User: A leucine on one strand of this bacterial cytotoxin is surrounded by side chains from a nanobody's CDR3 loop. What can editing the nanobody teach us?

Target: MQVRDRVKKTLRLLADNPHHPSLRMKKMEGTADIWEVWVSMDMRITFQIRSDVLVLRKVGKHDILKNP

Starting nanobody: QVQLQESGGGLVQAGGSLTLSCAVSGLTFIIKTVGWFRQAPGKEREFVAAIDTGDGSTYYTDSVKGRFTISRDNAKNTVFLQMNSLKPEDTAVYYCAATRFVLGDVPGNDSVYLYWGQGTQVTVSS

Predicted complex (target, then binder):
């Protein structure tokens, strides 16, 4: 599966069921409301939750977590 | 389900103008960002422009800034790409794309766009 297809699948799951265990969603410590989910072992998505809207921040390898 | 339909492509001489339209239908209320991408033969698809359907914020790739304008007709769920001062290097198939996410730093990442149109050809002759 191409990385782009994995990201799209992850984003569809996040939109439909953010509590799905495969997402491993967690709030990032030391940040103001920045969350992460897992796309794969080495790929992450970071986002903010505002009201009922998800604001995507970064998509990439887990080193994006240095500046989420 | 969301469907996107592009229109307005065609053949134009360099220096000319075209307006592309993207009609958004279906569950339109879930769409938070609409963008345009383009793909020339043998090249990777690249970001052109995007608009936030809520606050109207716009984003452009550097090569089109000052020449292209993205806008939205809220009453008709239609997004427009006004293309002025067209160059032969603007020749491509142009795709409308949409997502249910607000896109902060990633409006140019095509992986975050969940719905895609079929494309419209723009050809700019020298």

Advisor: That leucine is the target's Leu56, numbering each chain sequentially rather than by antibody convention. CDR3 pairs backbone to backbone with its strand and also covers the helical face from target Arg4 to Asp16. All structures and outcomes here are computed predictions about the interface, not measurements. Each trial edits the current lead, initially the starting nanobody.

User: What does p.Val106Lys + p.Val112Leu + p.Tyr115Lys do? Val106 rests on target Leu56 and Lys58, Val112 on Leu11 and Leu56, and Tyr115 has no steady partner.

Advisor: The calculation strongly disfavors it and finds no reliable pose. Changing both valines may disturb the hydrophobic cover over target Leu56.

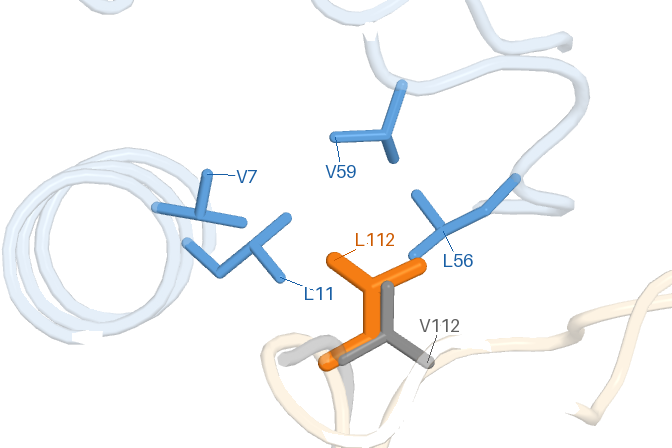
The p.Val112Leu edit laid onto the earlier pose near target Leu11 and Leu56, with the old side chain gray, the new one orange and target residues blue. In every panel, a dashed line is a polar contact in that particular model; a bond that most other predictions lack is treated as absent in the text.

User: And p.Val102Arg + p.Val106Thr + p.Ser111Glu? Val102 lies on target Val53 and Val55, with backbone hydrogen bonds to Leu54 and Leu56. Val106 meets Leu56 and Lys58; Ser111 meets Arg4 and Val7.

Advisor: Predicted affinity increases, making this the current lead. Arg102 keeps the valine's contacts, Thr106 only grazes the strand, and Glu111 forms a salt bridge with target Arg4. Binder Phe101 also gains target Leu14. The charge pairing plausibly helps, though no edit is isolated.

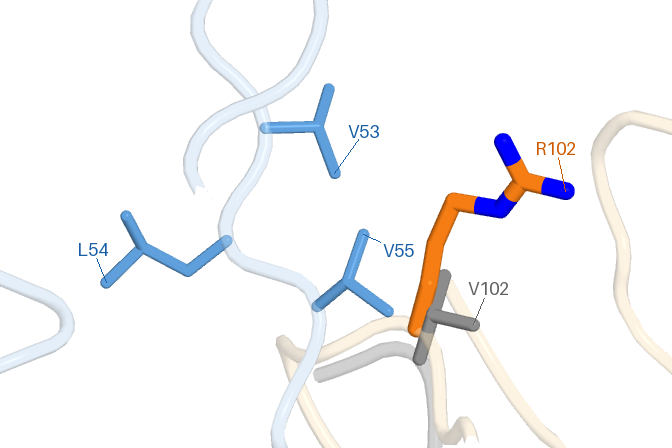
The p.Val102Arg edit beside target Val53, Leu54 and Val55.

User: How about p.Phe101Ile + p.Arg102Val + p.Asp105Gln? Phe101 sits among target Leu11, Leu14, Ala15, Leu54 and Leu56, Arg102 pairs with the strand, and Asp105 has no lasting contact.

Advisor: It ranks far lower, without a dependable pose. The starting nanobody accommodates Val102, so I suspect the lost ring, which spans the hydrophobic patch between target helix and strand.

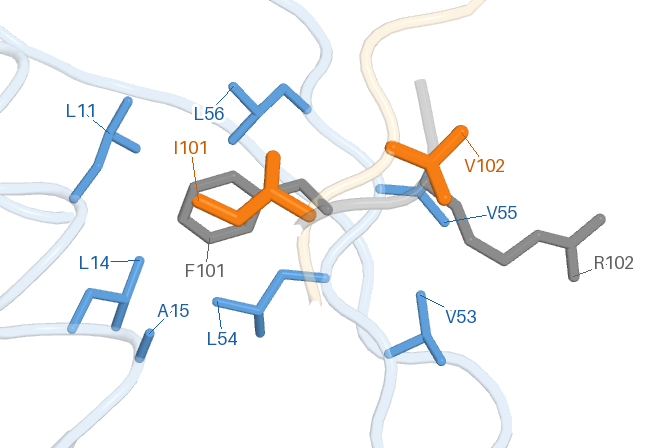
The p.Phe101Ile + p.Arg102Val edits near target Leu11, Val53 and Leu56.

User: What of p.Arg100Met + p.Phe101Ile + p.Arg102Phe + p.Gly104Leu? Arg100 touches target Ala15 and bridges to Asp16, Phe101 fills the patch, Arg102 follows the strand, and Gly104 brushes Val55.

Advisor: This scores far below the current lead, and its placement is uncertain. A ring at binder position 102 apparently cannot rescue the variant, although four edits obscure the cause.

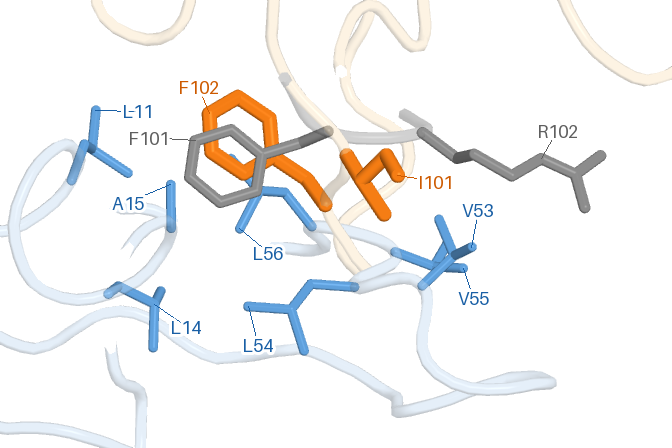
The p.Arg102Phe + p.Phe101Ile edits overlaid on the earlier pose near target Leu11, Val53 and Val55.

User: Next is p.Arg102Tyr + p.Thr106Tyr + p.Glu111Ser. Arg102 covers target Val53 and Val55, Thr106 grazes Leu56 and Arg57, and Glu111 pairs with Arg4.

Advisor: Predicted affinity decreases sharply, and no clear pose emerges. Ser111 merely restores the starting residue, so the bulky tyrosines are likelier culprits.

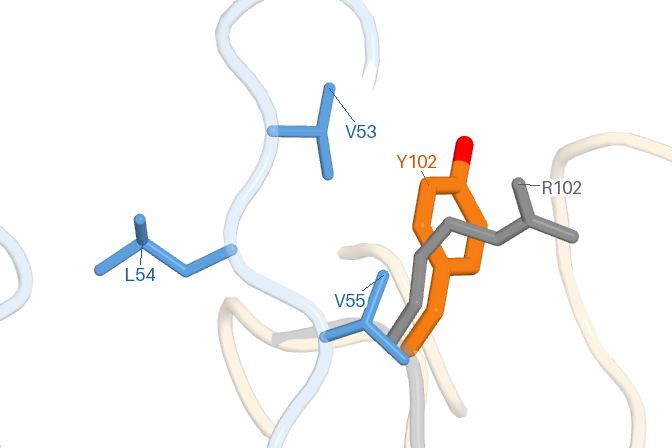
The p.Arg102Tyr edit superimposed on the earlier pose by target Val53, Leu54 and Val55.

User: What about p.Phe101Ile + p.Gly104Asn + p.Thr106Ser + p.Leu114Tyr? Phe101 occupies the patch, Gly104 and Thr106 skim the target strand, and Leu114 leans on target Leu11.

Advisor: It is strongly disfavored, with no trustworthy complex. Isoleucine may again underfill the patch, but the other edits could contribute.

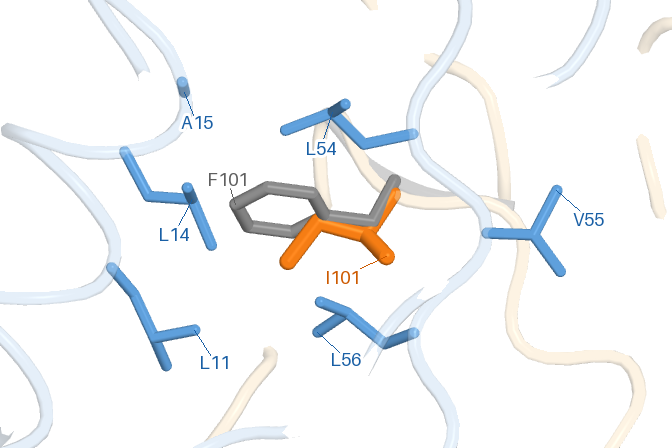
The p.Phe101Ile edit placed on the earlier pose among target Leu11, Leu14 and Leu56.

User: And p.Asp110Asn + p.Glu111Tyr + p.Tyr115Phe? Both acids form salt bridges with target Arg4, while Tyr115 makes no steady contact.

Advisor: These edits are expected to reduce affinity greatly, and the pose is unresolved. Neutralizing both acids probably leaves target Arg4 without a charge partner.

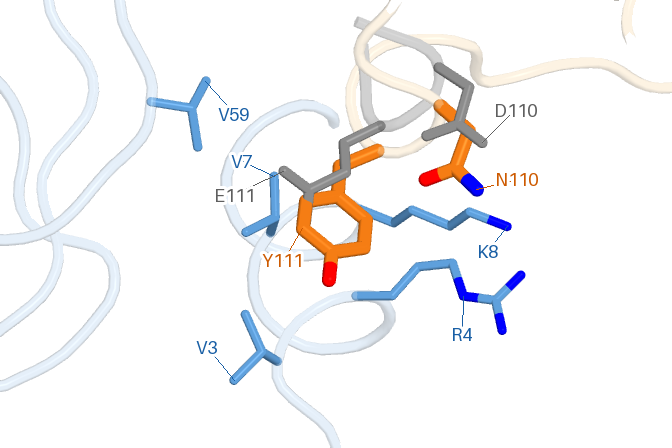
The p.Glu111Tyr + p.Asp110Asn edits near target Arg4, Val7 and Lys8.

User: How does p.Ile30Ser + p.Gly54Ser + p.Gly104Val + p.Asn109Leu fare? Binder Ile30 and Gly54 lack steady contacts; Gly104 brushes target Val55, and Asn109 brushes Val59.

Advisor: The calculation favors it, and it becomes the current lead. Val104 packs against target Leu56 and Arg57 and makes a backbone hydrogen bond to Leu56. Leu109 settles on Val59, and Glu111 gains Val7 and Lys8. Neither serine engages the target, so added nonpolar packing is the likelier explanation.

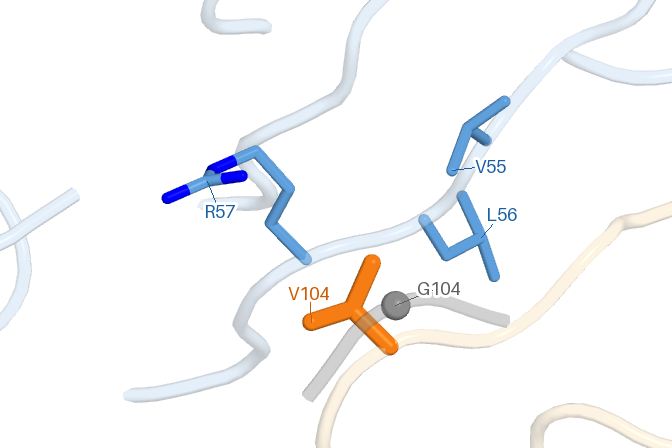
The p.Gly104Val edit beside target Val55, Leu56 and Arg57.

User: What follows from p.Arg100Ala + p.Val104Ala + p.Asp105Asn + p.Glu111Gly? Arg100 bridges to target Asp16, Val104 covers Leu56 and Arg57, Asp105 skims the strand, and Glu111 meets Arg4, Val7 and Lys8.

Advisor: It ranks lower. Ala100 and Gly111 lose their salt bridges and only graze the helix. Ala104 keeps the backbone bond but loses packing on target Leu56, while Asn105 changes little. The losses probably add up.

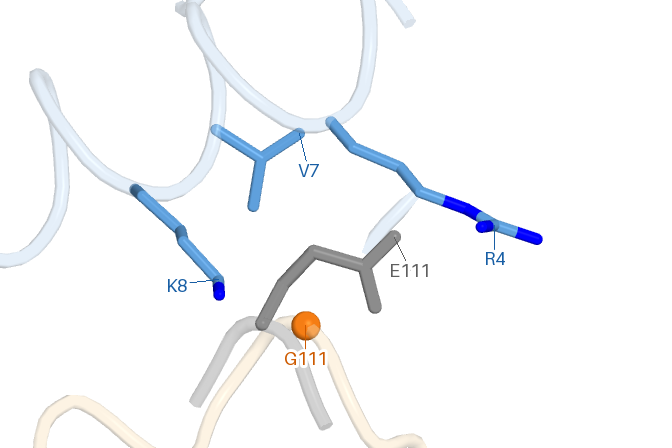
The p.Glu111Gly edit facing target Arg4, Val7 and Lys8.

User: Consider p.Leu103Pro + p.Asp110Ala + p.Glu111Ala + p.Leu114Tyr. Leu103 rests on target Leu56, the acids pair with Arg4, and Leu114 touches Leu11 and Arg12, its backbone bonding to the latter.

Advisor: It scores far below the current lead, with no convincing pose. Both acids are gone again, and proline may distort the binder's strand pairing.

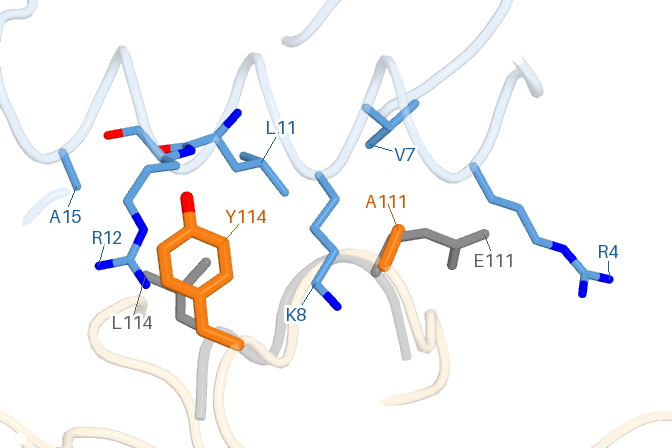
The p.Glu111Ala + p.Leu114Tyr edits near target Arg4, Leu11 and Arg12.

User: And p.Asp105Glu + p.Leu109Ile + p.Leu114Gly? Asp105 skims target Leu56 through Lys58, Leu109 covers Val59, and Leu114 meets Leu11 and Arg12.

Advisor: Predicted affinity is about level, so the current lead stays. Ile109 loosens and Gly114 loses contact, but Glu105 and Thr106 now pack on target Lys58. Binder Arg45 also leaves that chain's company of like charge at target Lys8. These shifts may cancel.

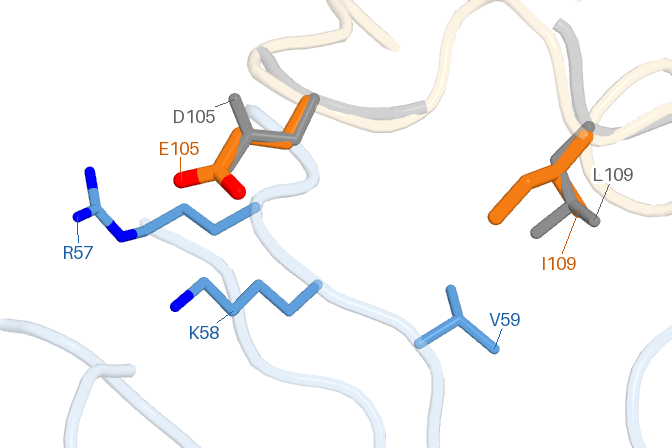
The p.Asp105Glu + p.Leu109Ile edits beside target Arg57, Lys58 and Val59.

User: What about p.Arg102Ile + p.Thr106Val + p.Pro107Tyr + p.Glu111Ser? Arg102 pairs with the target strand, Thr106 brushes it, Pro107 has no steady partner, and Glu111 bridges to Arg4.

Advisor: It ranks about the same. Ile102 preserves the packing and backbone bonds, and Tyr107 stays unengaged. Val106 gains target Leu56 and Lys58, perhaps offsetting weaker packing elsewhere and the lost bridge, as Ser111 holds only Val7.

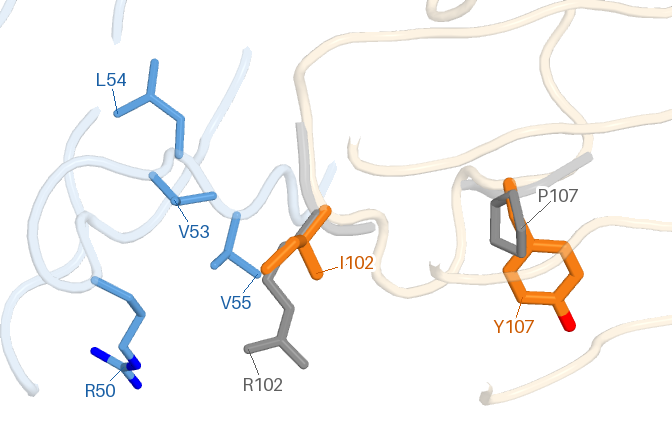
The p.Arg102Ile + p.Pro107Tyr edits, shown with target Arg50, Val53 and Val55.

User: How about p.Phe101Leu + p.Leu109Phe + p.Leu114Trp? Phe101 fills the patch, Leu109 touches target Val59, and Leu114 touches Leu11 and Arg12.

Advisor: The calculation heavily disfavors it and cannot place it reliably. Leucine may not substitute for the flat ring, or the new aromatics may crowd the interface.

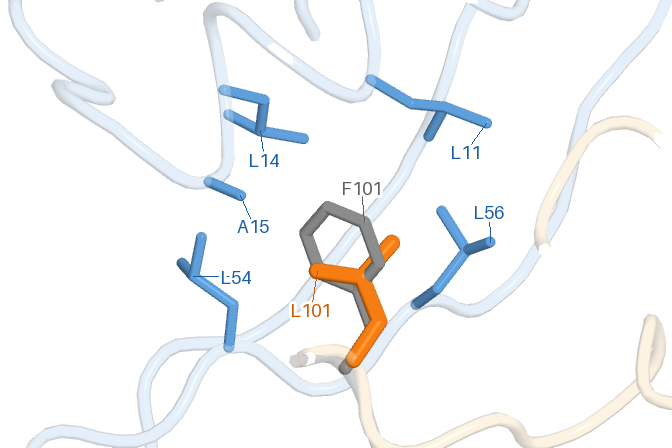
The p.Phe101Leu edit among target Leu11, Leu14 and Leu56.

User: And p.Phe101Asn + p.Val104Pro + p.Leu114Phe? Phe101 spans the patch, Val104 bonds to target Leu56, and Leu114 lies against Leu11 and Arg12.

Advisor: Predicted affinity decreases steeply, leaving no credible pose. Asparagine is polar for such a greasy site, and proline lacks a backbone NH for strand pairing; either could be responsible.

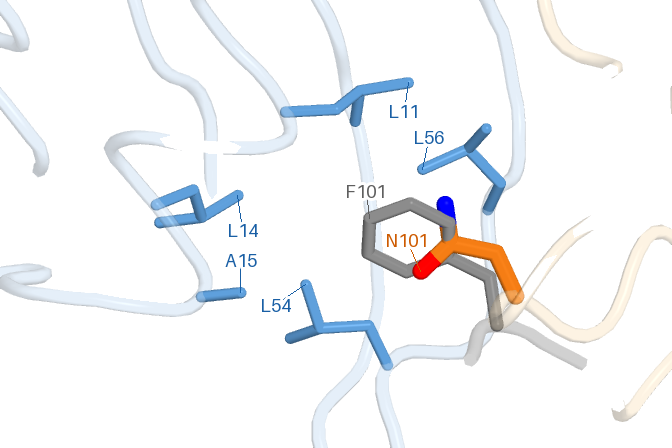
The p.Phe101Asn edit near target Leu11, Ala15 and Leu54.

User: What does p.Arg100Tyr + p.Leu109Ile + p.Asp110Tyr + p.Glu111Arg do? Arg100 pairs with target Asp16, Leu109 covers Val59, and both acids engage Arg4.

Advisor: It ranks much lower, with its position undetermined. Replacing the acids while adding a positive charge near target Arg4 and Lys8 probably turns attraction into repulsion.

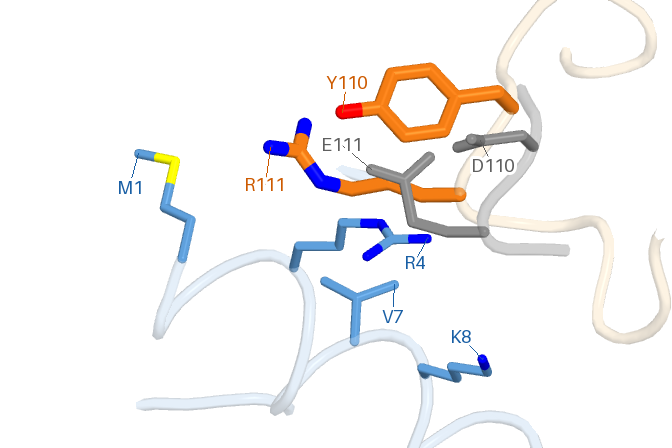
The p.Glu111Arg + p.Asp110Tyr edits near target Arg4, Val7 and Lys8.

User: Next is p.Lys32Arg + p.Arg102Ile + p.Thr106Val + p.Leu109Glu. Lys32, in CDR1, touches target Val53, as does Arg102; Thr106 skims the strand, and Leu109 covers Val59.

Advisor: This is expected to reduce affinity. Arg32 and Ile102 retain their contacts and Val106 reaches target Lys58, but Glu109 leaves Val59 and Asp110 loses its salt bridge. Since Ile102 and Val106 appear in a neutral variant, Glu109 is my main suspect.

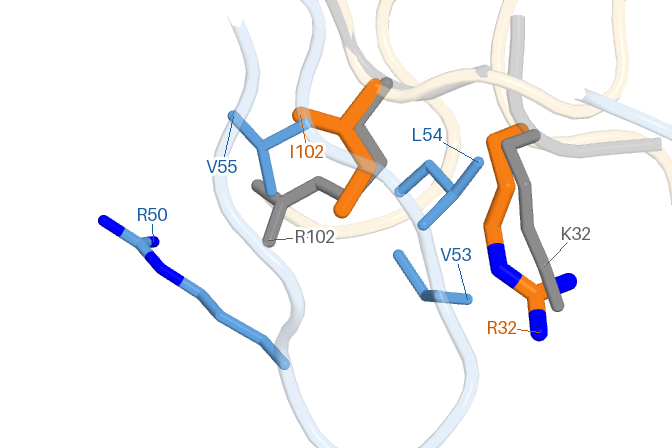
The p.Arg102Ile + p.Lys32Arg edits near target Arg50, Val53 and Val55.

User: What of p.Arg100Pro + p.Leu103Gly + p.Asp105Asn? Arg100 meets target Ala15 and Asp16, Leu103 rests on Leu56, and Asp105 brushes the strand.

Advisor: It scores roughly even with the current lead. All three new residues make only glancing contact, Val104 loses its backbone bond and Asp110 its bridge, while Thr106 gains target Leu56. The contacts do not explain this tolerance.

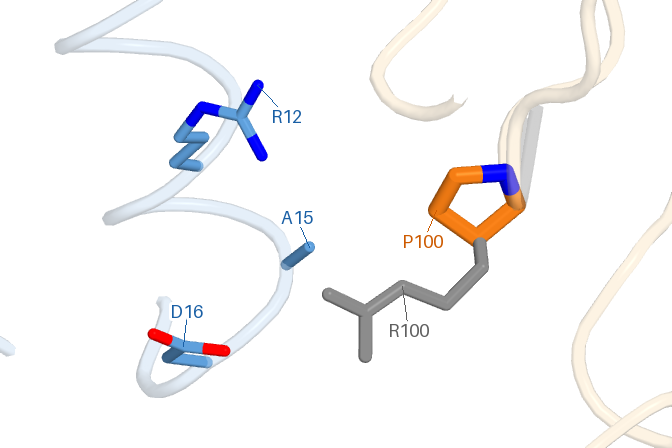
The p.Arg100Pro edit beside target Arg12, Ala15 and Asp16.

User: And p.Leu109Ala + p.Glu111Asp + p.Leu114Thr? Leu109 covers target Val59, Glu111 meets Arg4, Val7 and Lys8, and Leu114 meets Leu11 and Arg12.

Advisor: It is strongly disfavored. Ala109 loses contact, the shorter Asp111 forms no salt bridge, and Thr114 keeps only packing on target Arg12. Serine at 111 and glycine at 114 each appear in neutral variants, so losing Leu109 or the combined shrinkage may be responsible.

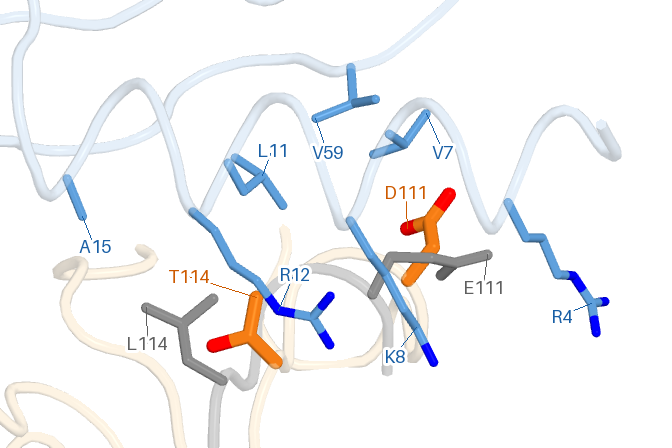
The p.Glu111Asp + p.Leu114Thr edits near target Arg4, Leu11 and Arg12.

User: How does p.Phe101Val + p.Leu109Asn + p.Asp110Ser + p.Glu111Tyr fare? Phe101 fills the patch, Leu109 covers target Val59, and the acids pair with Arg4.

Advisor: It ranks far lower and yields no firm pose. Removing the ring and both acids probably weakens the hydrophobic and charged contacts together.

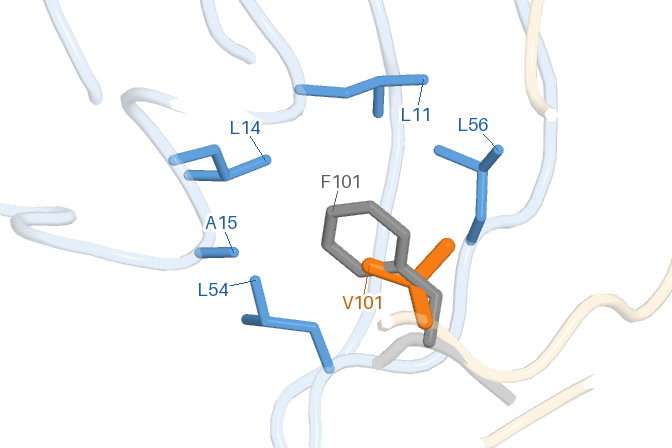
The p.Phe101Val edit among target Leu11, Leu14 and Leu56.

User: Which design ranks highest, and what does this target want?

Advisor: The best carries p.Ile30Ser + p.Gly54Ser + p.Val102Arg + p.Gly104Val + p.Val106Thr + p.Asn109Leu + p.Ser111Glu. It scores far above the start, with a moderately confident predicted interface.

Final nanobody: QVQLQESGGGLVQAGGSLTLSCAVSGLTFSIKTVGWFRQAPGKEREFVAAIDTSDGSTYYTDSVKGRFTISRDNAKNTVFLQMNSLKPEDTAVYYCAATRFRLVDTPGLDEVYLYWGQGTQVTVSS

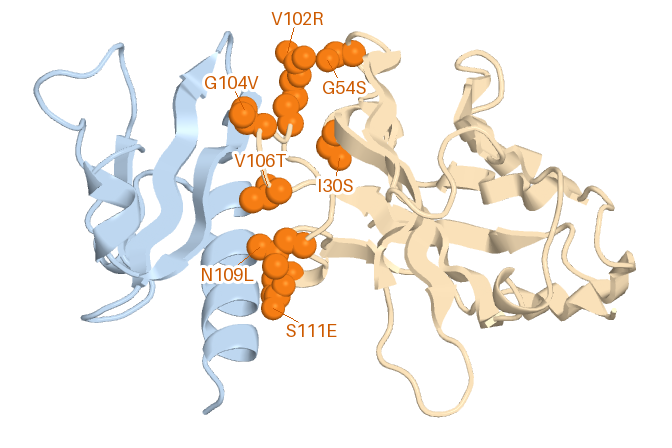
The final complex, with the target pale blue, the binder pale orange and side chains differing from the start as orange spheres.

The predictions favor phenylalanine at binder position 101, filling the patch around target Leu11, Leu14 and Leu56. Every variant replacing it fares far worse, though always with other edits. They also favor backbone pairing at 102, where valine, isoleucine and arginine all fit, and nonpolar packing from Val104 and Val112 on target Leu56 and from Leu109 on Val59. Acids at 110 and 111 suit target Arg4, while binder positions 100, 103 and 114 can shrink in some combinations.

The predictions argue against removing both acids or making 109 tiny or charged. Aromatics at 102 or 114 and prolines at 103 or 104 appear only in strongly disfavored variants, so they are best avoided, although their individual effects remain unknown.